# Reading an Acidic, Aromatic Surface: A Nanobody against an SMI1/KNR4 Family Protein

The target is an SMI1/KNR4 family protein from Pseudomonadota; the sequence shown may be one domain of it. Bacterial members of this family often serve as immunity proteins against toxins. The binder is a nanobody, a single antibody domain that recognizes its partner mainly through three loops, CDR1, CDR2 and CDR3. All structures and all effects on binding described here were computed, and none was measured.

Target sequence: MWKSLVEGLGKECRFETQANNSEIAVAEAKLNVVLPDALKACLLESNGIFGEYDLGLVWSIERIISTNIEFRESTEFSELYMPFDSMLFFADAGNGDQFFFPLQSSKVRRNDVFVWSHEDDSRNWVAPSMQKYIEWWVSGKINV

Starting nanobody sequence: EVQLVESGGGLVQAGGSLRLSCVASGIEKLSDHMAWYRQPPGNERDWVATIMLSNTYYADSVKGRFTVSRDNAKNTLYLQMNSLEPEDTATYYCWDRLRKIWGQGTLVTVSS

Structure prediction before any mutation:
């Protein structure tokens, strides 16, 4: 479903070998989070979806783990930005801005996708679901 | 005080390569958010590339040709520039996002 969605939008993207349930469980344990169903389903079809020059339309599970941990643990970023522990990053806009699901009590409770701006730390709504995020990002309706 | 000093600029023919360096002094390590900008003659300063924690990002005009990297042991930020075009002619500056400090710049001239 996710691969065909992306292919149907007419954008050339690179897919990878699918993740498995064990890798998802490891990610949830390491991040102390429950991943949203849409993200899990996408990773089980392809471990990341990448545009030109490795644009992370959806990151690999490995990058999701490493980026979220790096952001949460950076002492330098804690001096520059508000805390990141209420966010689950999963994609990037190619310019340093990153897309995320908001967390409440270690769980994604809404399907909405937000974007974090690396320049001013803003946290703005961009789409009502991961499917709409993909559709609108590829079509140019999301501005960053 | 903290200072950023760029070097490695010069005259190069189109299609050539240069590697720019930005050495930071007065700090124990480079910031986790560093960038390269450039200012073409008579124009505004444009973003070129960013290194943010373990990830890198590039302006569309340089993707596939330029690579930003760092060597924390030397407190040095690099910009490897390949397949240079005359449009890449500019003064190149490094930017420390955390400390809000610019370097003095290094001129790159690409001739056809």
């Amino acid at each position: 479903m996710w691969k065909s969605l992306v292919e149907g939008l007419g954008k050339e993207c690179r897919f990878e070998t699918q993740a498995n349930n064990s890798e998802i469980a490891v990610a949830e344990a390491k991040l102390n989070v429950v991943l949203p169903d849409a993200l899990k389903a996408c990773l089980l079809e392809s471990n990341g979806i990448f545009g030109e020059y490795d644009l992370g339309l959806v990151w690999s599970i490995e990058r999701i783990i490493s980026t979220n941990i790096e952001f949460r643990e950076s002492t330098e970023f804690s001096e520059l930005y508000m805390p990141f522990d209420s966010m689950l990053f999963f994609a990037d806009a190619g310019n340093g801005d990153q897309f995320f699901f908001p967390l409440q009590s270690s769980k994604v409770r809404r399907n909405d996708v937000f974007v974090w701006s690396h320049e001013d730390d803003s946290r703005n709504w961009v789409a009502p679901s991961m499917q709409k995020y993909i559709e609108w990002w590829v079509s140019g309706k999301i501005n960053v | 005080e903290v200072q950023l000093v760029e070097s490695g600029g010069g005259l190069v023919q189109a299609g050539g390569s240069l590697r720019l360096s930005c050495v930071a002094s007065g700090i124990e390590k480079l910031s986790d958010h560093m960038a390269w900008y450039r200012q073409p003659p008579g124009n505004e300063r444009d973003w070129v590339a960013t290194i943010m924690l373990s990830n890198t990002y590039y302006a569309d005009s340089v993707k596939g040709r330029f690579t930003v990297s760092r060597d924390n042991a030397k407190n040095t930020l690099y910009l490897q520039m390949n397949s240079l075009e005359p449009e890449d002619t500019a003064t190149y500056y490094c930017w420390d996002r955390l400390r809000k400090i610019w370097g003095q710049g290094t001129l790159v001239t690409v001739s056809s």

Residues are numbered sequentially along each chain, not by an antibody scheme.

## The site and the starting interface

The target's site combines three kinds of surface. Its helices present acidic residues (Glu70, Glu76, Glu79) beside the aromatic Phe71 and Phe77, with the basic Arg63 nearby. Its strands add Asp92, Gln98 and Trp116. Its loops contribute the run Gly94, Asn95 and Gly96, along with Tyr81 and His118.

In the starting model, the nanobody's CDR2 covered much of this ground. Met52 and Leu53 lay against the aromatic residues, Ser54 hydrogen-bonded to Glu70, and Tyr57 spanned from Arg63 to the glycine-containing loop. CDR1 met Glu76 and Phe77, while CDR3 reached Leu80 and Glu119.

Each candidate below carried one mutation in the parent sequence, meaning the best design so far. A mutation was kept only if the candidate was predicted to surpass that parent.

## S54G

The first mutation replaced Ser54, in CDR2, with glycine. Once S54G was in the sequence, affinity was predicted to be lower, and the parent sequence stayed as it was. Ser54 had hydrogen-bonded to the target's Glu70; Gly54 made no steady contact. The likely reason is that glycine has no side chain with which to replace that polar contact. A new backbone hydrogen bond between the binder's Tyr58 and Gly94 did not make up the difference, and Asp32 lost its packing against Phe77.

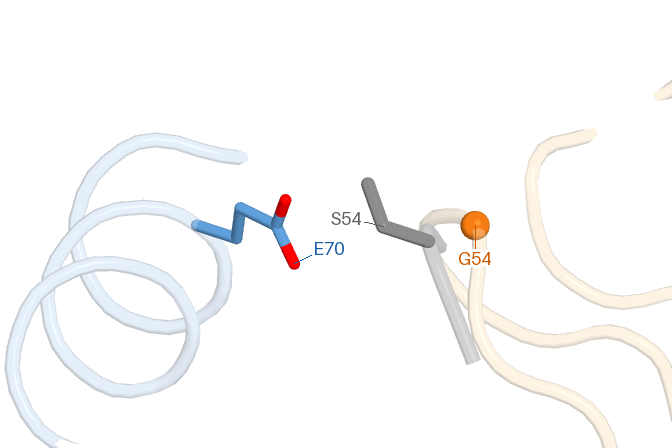
Close-up of S54G, with the old side chain in gray, the new one in orange and the target's Glu70 in blue. Throughout, dashed lines are the polar contacts of just the one model drawn; a bond that most other predictions lack is treated as absent in the text.

## Y58S

This mutation exchanged Tyr58, near the end of CDR2, for serine. The Y58S variant's predicted affinity rose above that of the parent sequence, so the mutation was carried forward. Neither side chain did more than graze Gly94. The visible change was at a neighbor: the binder's Lys63 gained a hydrogen bond to the backbone of Gly94. Perhaps the smaller serine left room for the lysine.

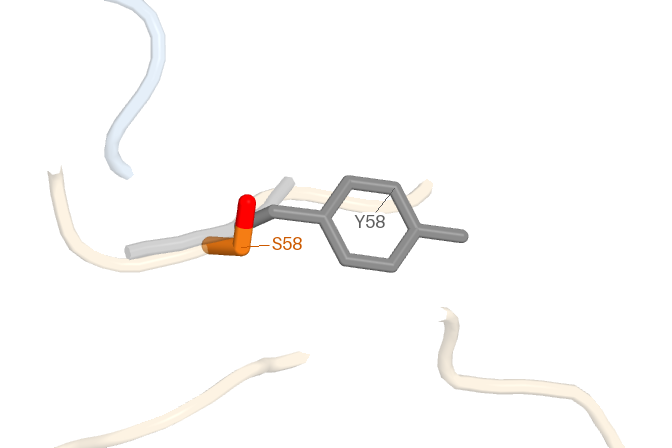
Close-up of Y58S, with no target residue near enough to be drawn.

## Y57A

Here Tyr57, also in CDR2, became alanine. The Y57A variant, modelled in complex with the target, was seemingly no different as a binder, and the parent sequence was retained. Tyr57 had hydrogen-bonded to Arg63 and Gln98 and packed on Asp92, Gly94, Asn95 and Gly96; Ala57 kept only the packing on Asn95. Elsewhere, the binder's Leu53 gained contact with Ser74, Asn55 a hydrogen bond to Gln98, and Leu98 packing on Leu80. These gains may have offset the loss, though the contacts alone do not settle it.

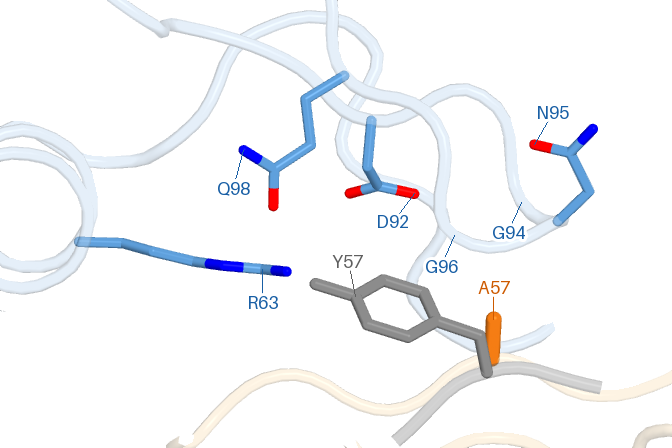
Close-up of Y57A with the target's Arg63, Asp92, Gly94, Asn95, Gly96 and Gln98.

## S54P

Position 54 was revisited, with proline in place of serine. The S54P candidate bound the target much worse, according to the prediction, and was not kept. Pro54 touched Ser66, Thr67 and Glu70, but the hydrogen bond to Glu70 was gone, plausibly because proline's side chain is nonpolar. The binder's Asn55 gained a hydrogen bond to Thr67, and Leu98 gained packing on Glu79. Against this, Asp32 came near the like-charged Glu70, Leu53 lost Glu70 and Phe71, and His33 lost His118.

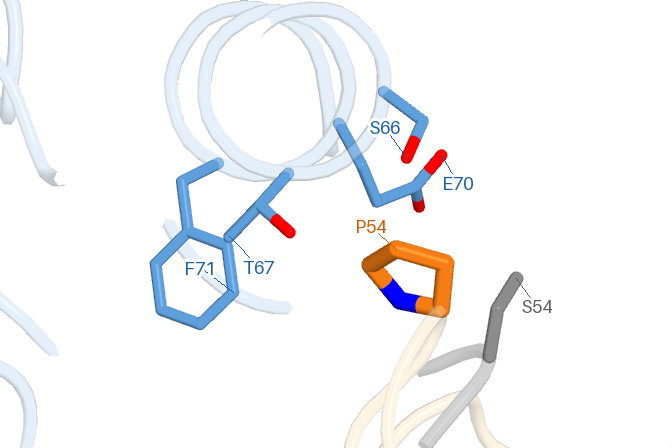
Close-up of S54P with the target's Ser66, Thr67, Glu70 and Phe71.

## L53K

This mutation put lysine in place of Leu53, a CDR2 residue resting on Glu70, Phe71 and Phe77. In the model, L53K rendered the binder less sticky toward the target, and the parent sequence stood. Lys53 still packed on Glu70 and Phe77 but lost Phe71, and the binder's Met52 lost Phe77. New contacts from Asn55 to Thr67 and from Leu98 to Glu79 did not compensate. A charged side chain probably suits this aromatic ground less well than a hydrophobic one, even with an acidic residue close by.

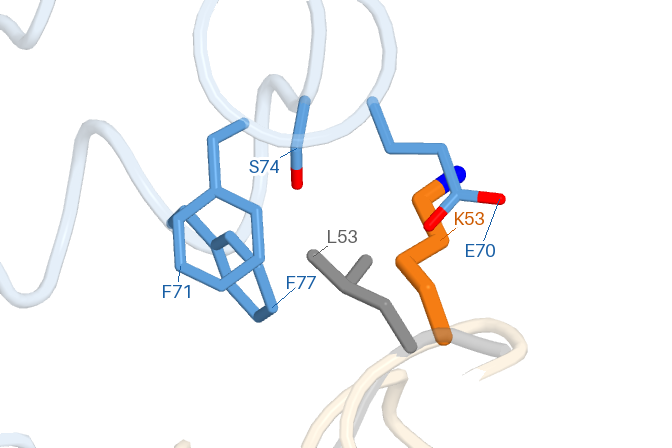
Close-up of L53K with the target's Glu70, Phe71, Ser74 and Phe77.

## D32L

In CDR1, Asp32 was changed to leucine. Predicted binding with D32L worsened, so the aspartate remained. Both residues packed on Glu76 and hydrogen-bonded to it through the binder's backbone. Leucine also removed a negative charge lying close to that glutamate, which might have been expected to help. The listed contacts therefore do not explain the result.

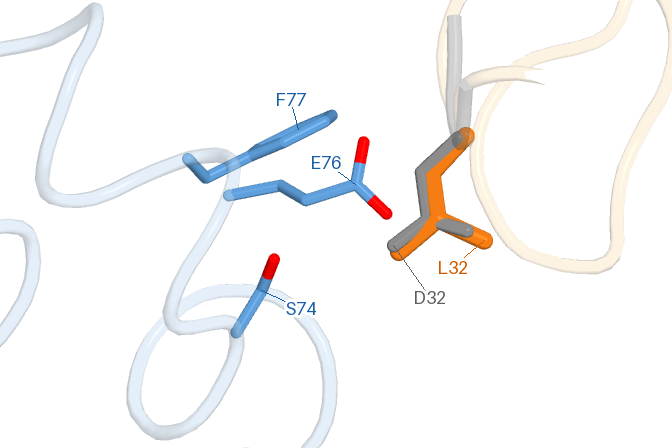
Close-up of D32L with the target's Ser74, Glu76 and Phe77.

## N55S

Asn55, in CDR2, was replaced by the smaller serine. Once N55S was in the sequence, affinity was predicted to be unchanged, and the parent sequence was kept. Asn55 had made only marginal contact with Arg63, Thr67 and Glu70, and Ser55 retained just the brush with Arg63. With so little contact at stake, a neutral result is unsurprising.

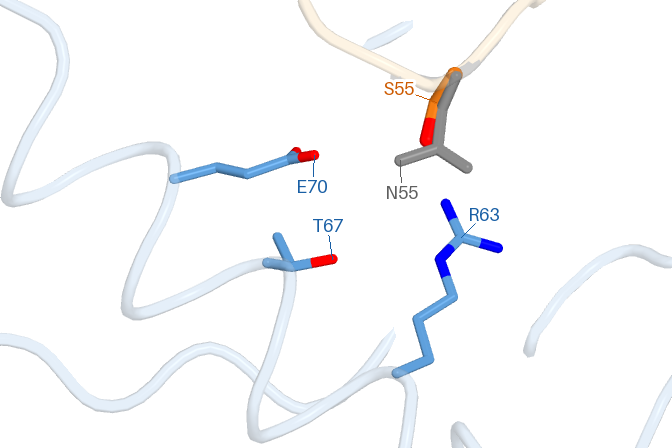
Close-up of N55S with the target's Arg63, Thr67 and Glu70.

## N55R

The same position then received arginine, which is larger and positively charged. The N55R variant's predicted affinity stayed level with that of the parent sequence, which was again retained. Arg55 packed on the target's Arg63 despite their like charges, and the binder's Tyr57 lost its hydrogen bond to Arg63. The added packing may have balanced these costs, but the contacts do not prove it.

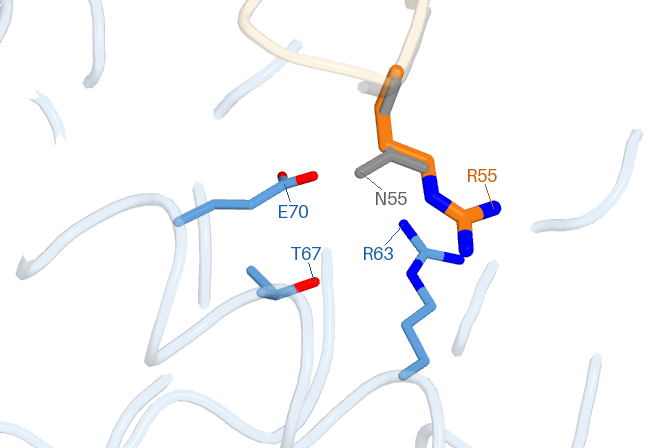
Close-up of N55R with the target's Arg63, Thr67 and Glu70.

## T50Q

At the start of CDR2, Thr50 became glutamine. The T50Q variant, modelled in complex with the target, was seemingly a stronger binder, and it became the new parent sequence. Thr50 had only skimmed His118. Gln50 hydrogen-bonded both to His118 and to the backbone of Asn95, probably because its side chain is longer as well as polar. Leu98 also gained packing on Leu80, while His33 gave up its hydrogen bond to Tyr81 and its packing on His118.

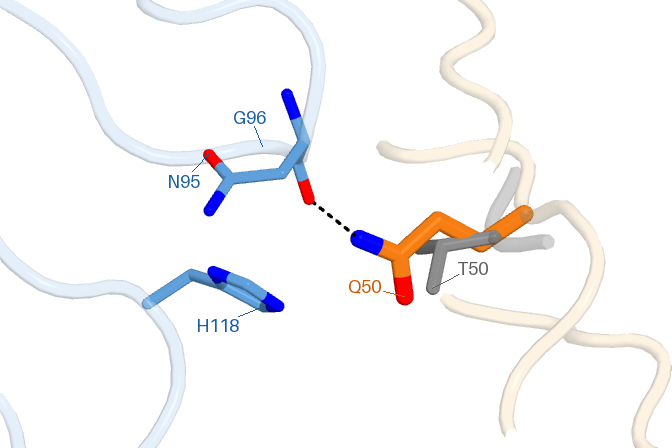
Close-up of T50Q with the target's Asn95, Gly96 and His118.

## Y57D

Tyr57 was now changed to aspartate, in the parent carrying Gln50. The Y57D candidate bound the target much worse, by prediction, and was set aside. The tyrosine's hydrogen bonds to Arg63 and Gln98 vanished, along with most of its packing. Asp57 touched Gly96 and sat close to the target's Asp92, where repulsion between like charges probably hurt. Gln50 also lost its hydrogen bond to the Asn95 backbone, Met52 its packing on Gly96, and Asn55 its packing on Arg63. His33 regained His118 and Met52 gained Phe71, without rescuing the prediction.

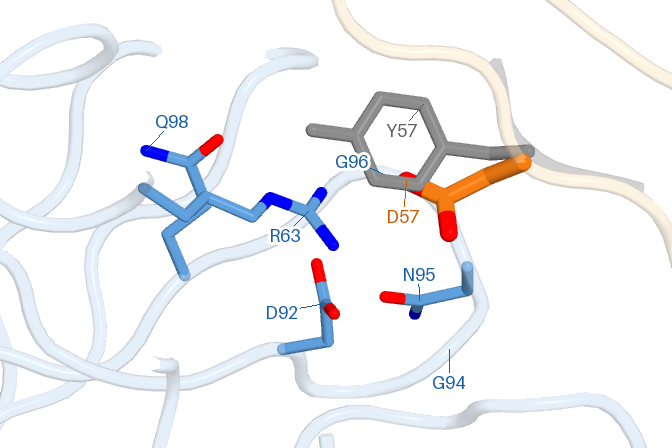
Close-up of Y57D with the target's Arg63, Asp92, Gly94, Asn95, Gly96 and Gln98.

## L53P

Proline was placed at position 53, where leucine packed on Glu70, Phe71 and Phe77. In the model, L53P rendered the binder far less sticky toward the target, and leucine was retained. No reliable arrangement of the complex emerged, so there are no trustworthy new contacts to compare, and the cause remains open.

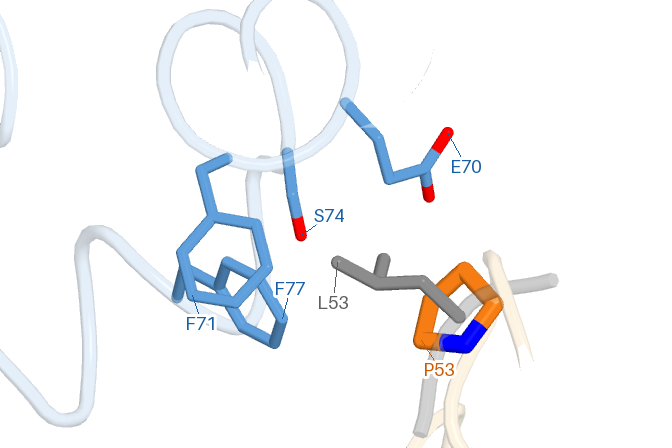
Close-up of L53P with the target's Glu70, Phe71, Ser74 and Phe77.

## Y57L

Leucine next replaced Tyr57, exchanging a polar aromatic side chain for a purely hydrophobic one. Predicted binding with Y57L worsened sharply, and the parent sequence was unchanged. The modelling again gave no dependable placement. Leucine cannot supply the tyrosine's hydrogen bonds to Arg63 and Gln98, but neither could alanine, which had been tolerated in the earlier parent. The contacts do not resolve that difference.

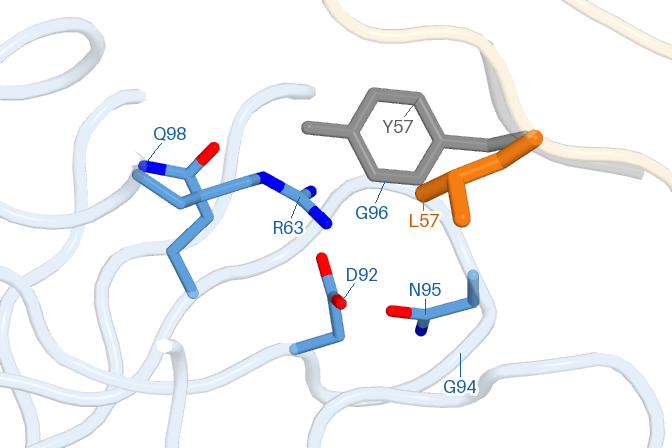
Close-up of Y57L with the target's Arg63, Asp92, Gly94, Asn95, Gly96 and Gln98.

## S54H

Histidine was then tried at position 54. Once S54H was in the sequence, affinity was predicted to be lower, and serine stayed. In this parent, Ser54 hydrogen-bonded to Glu70 through both its side chain and its backbone. His54 kept a side-chain hydrogen bond and added packing on Glu70, but lost the backbone one. The larger ring may fit less well here than the compact serine.

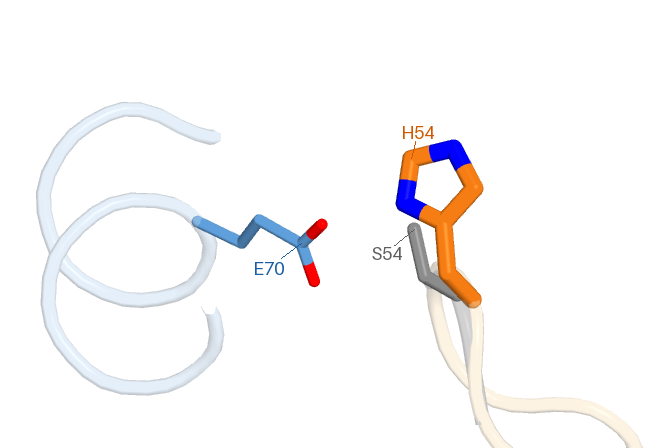
Close-up of S54H with the target's Glu70.

## S31G

In CDR1, Ser31 was reduced to glycine. The S31G variant's predicted affinity rose above that of the parent sequence, and the mutation was carried forward. Residue 31 merely grazed Glu76 before and after. The notable gain came from CDR3, where the binder's Arg99 formed a salt bridge with Glu76. Removing a small side chain may have made space for this pairing of opposite charges.

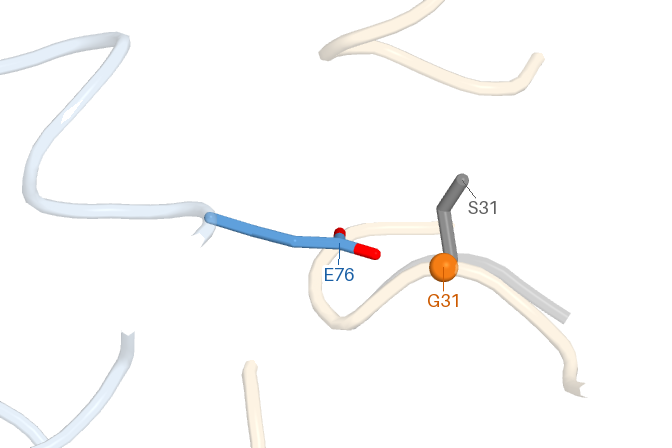
Close-up of S31G with the target's Glu76.

## L53T

Threonine, smaller and more polar than leucine, was tested at position 53. The L53T variant, modelled in complex with the target, was seemingly a weaker binder, and leucine was kept. Thr53 still packed on Glu70, Phe71 and Phe77, and even added a hydrogen bond to Glu70. However, Ser54 lost its backbone hydrogen bond to Glu70, Asn55 lost its packing on Arg63, and Met52 exchanged Phe77 for Phe71. Threonine's smaller hydrophobic surface is a likely contributor.

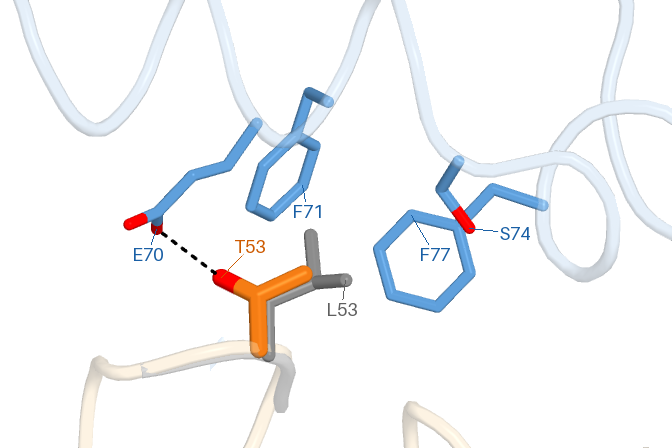
Close-up of L53T with the target's Glu70, Phe71, Ser74 and Phe77.

## G31F

Gly31 was replaced by phenylalanine, a large aromatic residue. The G31F candidate bound the target much worse, the prediction suggested, and glycine remained. Phe31 packed on Glu76, and the binder's Lys29 gained a salt bridge with the same glutamate. Yet Asp32 and Leu98 lost their packing on Glu76, and Arg97 lost Leu80. The bulky ring probably crowded its neighbors.

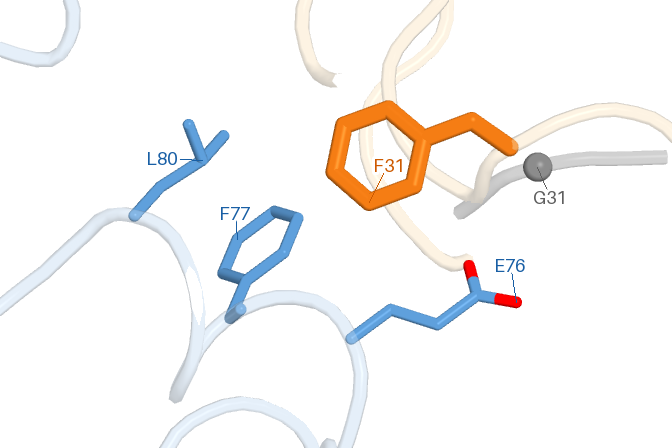
Close-up of G31F with the target's Glu76, Phe77 and Leu80.

## S58G

Finally, Ser58 was trimmed to glycine. In the model, S58G rendered the binder no more or less sticky toward the target, and serine was retained. Both residues only skirted Gly94, so the serine's hydroxyl group appears to matter little.

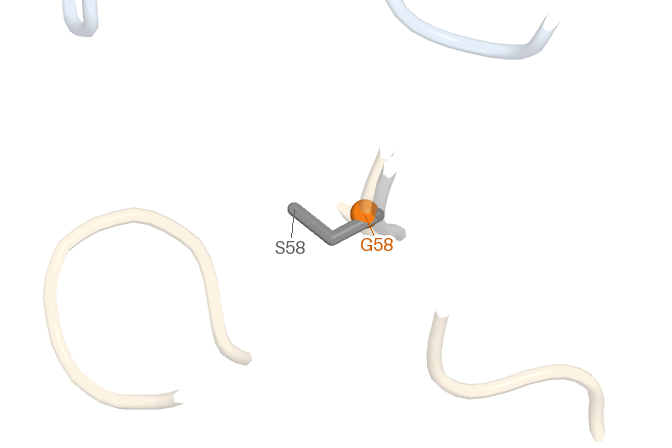
Close-up of S58G, with no target residue near enough to be drawn.

## The final design

The best design overall carried Y58S, T50Q and S31G. Its predicted affinity was far above that of the starting nanobody, and its interface was modelled with confidence.

Final nanobody sequence: EVQLVESGGGLVQAGGSLRLSCVASGIEKLGDHMAWYRQPPGNERDWVAQIMLSNTYSADSVKGRFTVSRDNAKNTLYLQMNSLEPEDTATYYCWDRLRKIWGQGTLVTVSS

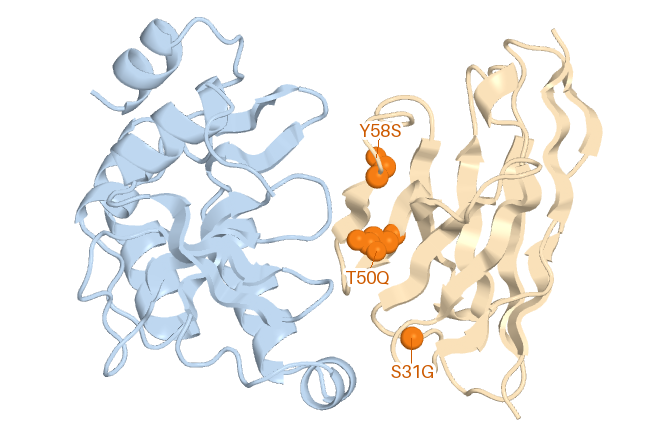
The whole final complex, with the target in pale blue, the binder in pale orange and the side chains that differ from the start shown as orange spheres.

## What this target wants from a binder

The predictions favor a CDR2 that divides its work. Position 53 should be hydrophobic, as leucine is, to cover Phe71 and Phe77; lysine, threonine and proline all fared worse. Position 54 favors a small polar residue facing Glu70, since serine outperformed glycine, histidine and proline. Position 50 rewards a side chain long and polar enough to reach His118 and the Asn95 backbone, as glutamine does.

Position 57 is best left as tyrosine, which links Arg63 and Gln98 to the glycine-containing loop. Alanine was tolerated in an earlier parent, but leucine and aspartate were strongly disfavored later, and a negative charge beside Asp92 looks especially unwise. Position 55 is permissive, accepting asparagine, serine or arginine.

Small residues are favored at positions 31 and 58. Both touch the target only lightly, and their value may lie in freeing Arg99 to meet Glu76 and Lys63 to meet Gly94. Bulk at position 31 is best avoided. Aspartate is preferred over leucine at position 32, for reasons the contacts leave unclear.

The broader lesson is to match hydrophobic side chains to the aromatic patch and positive or hydrogen-bonding groups to the acidic residues, and to judge each mutation by its effect on neighbors as well as its own contacts.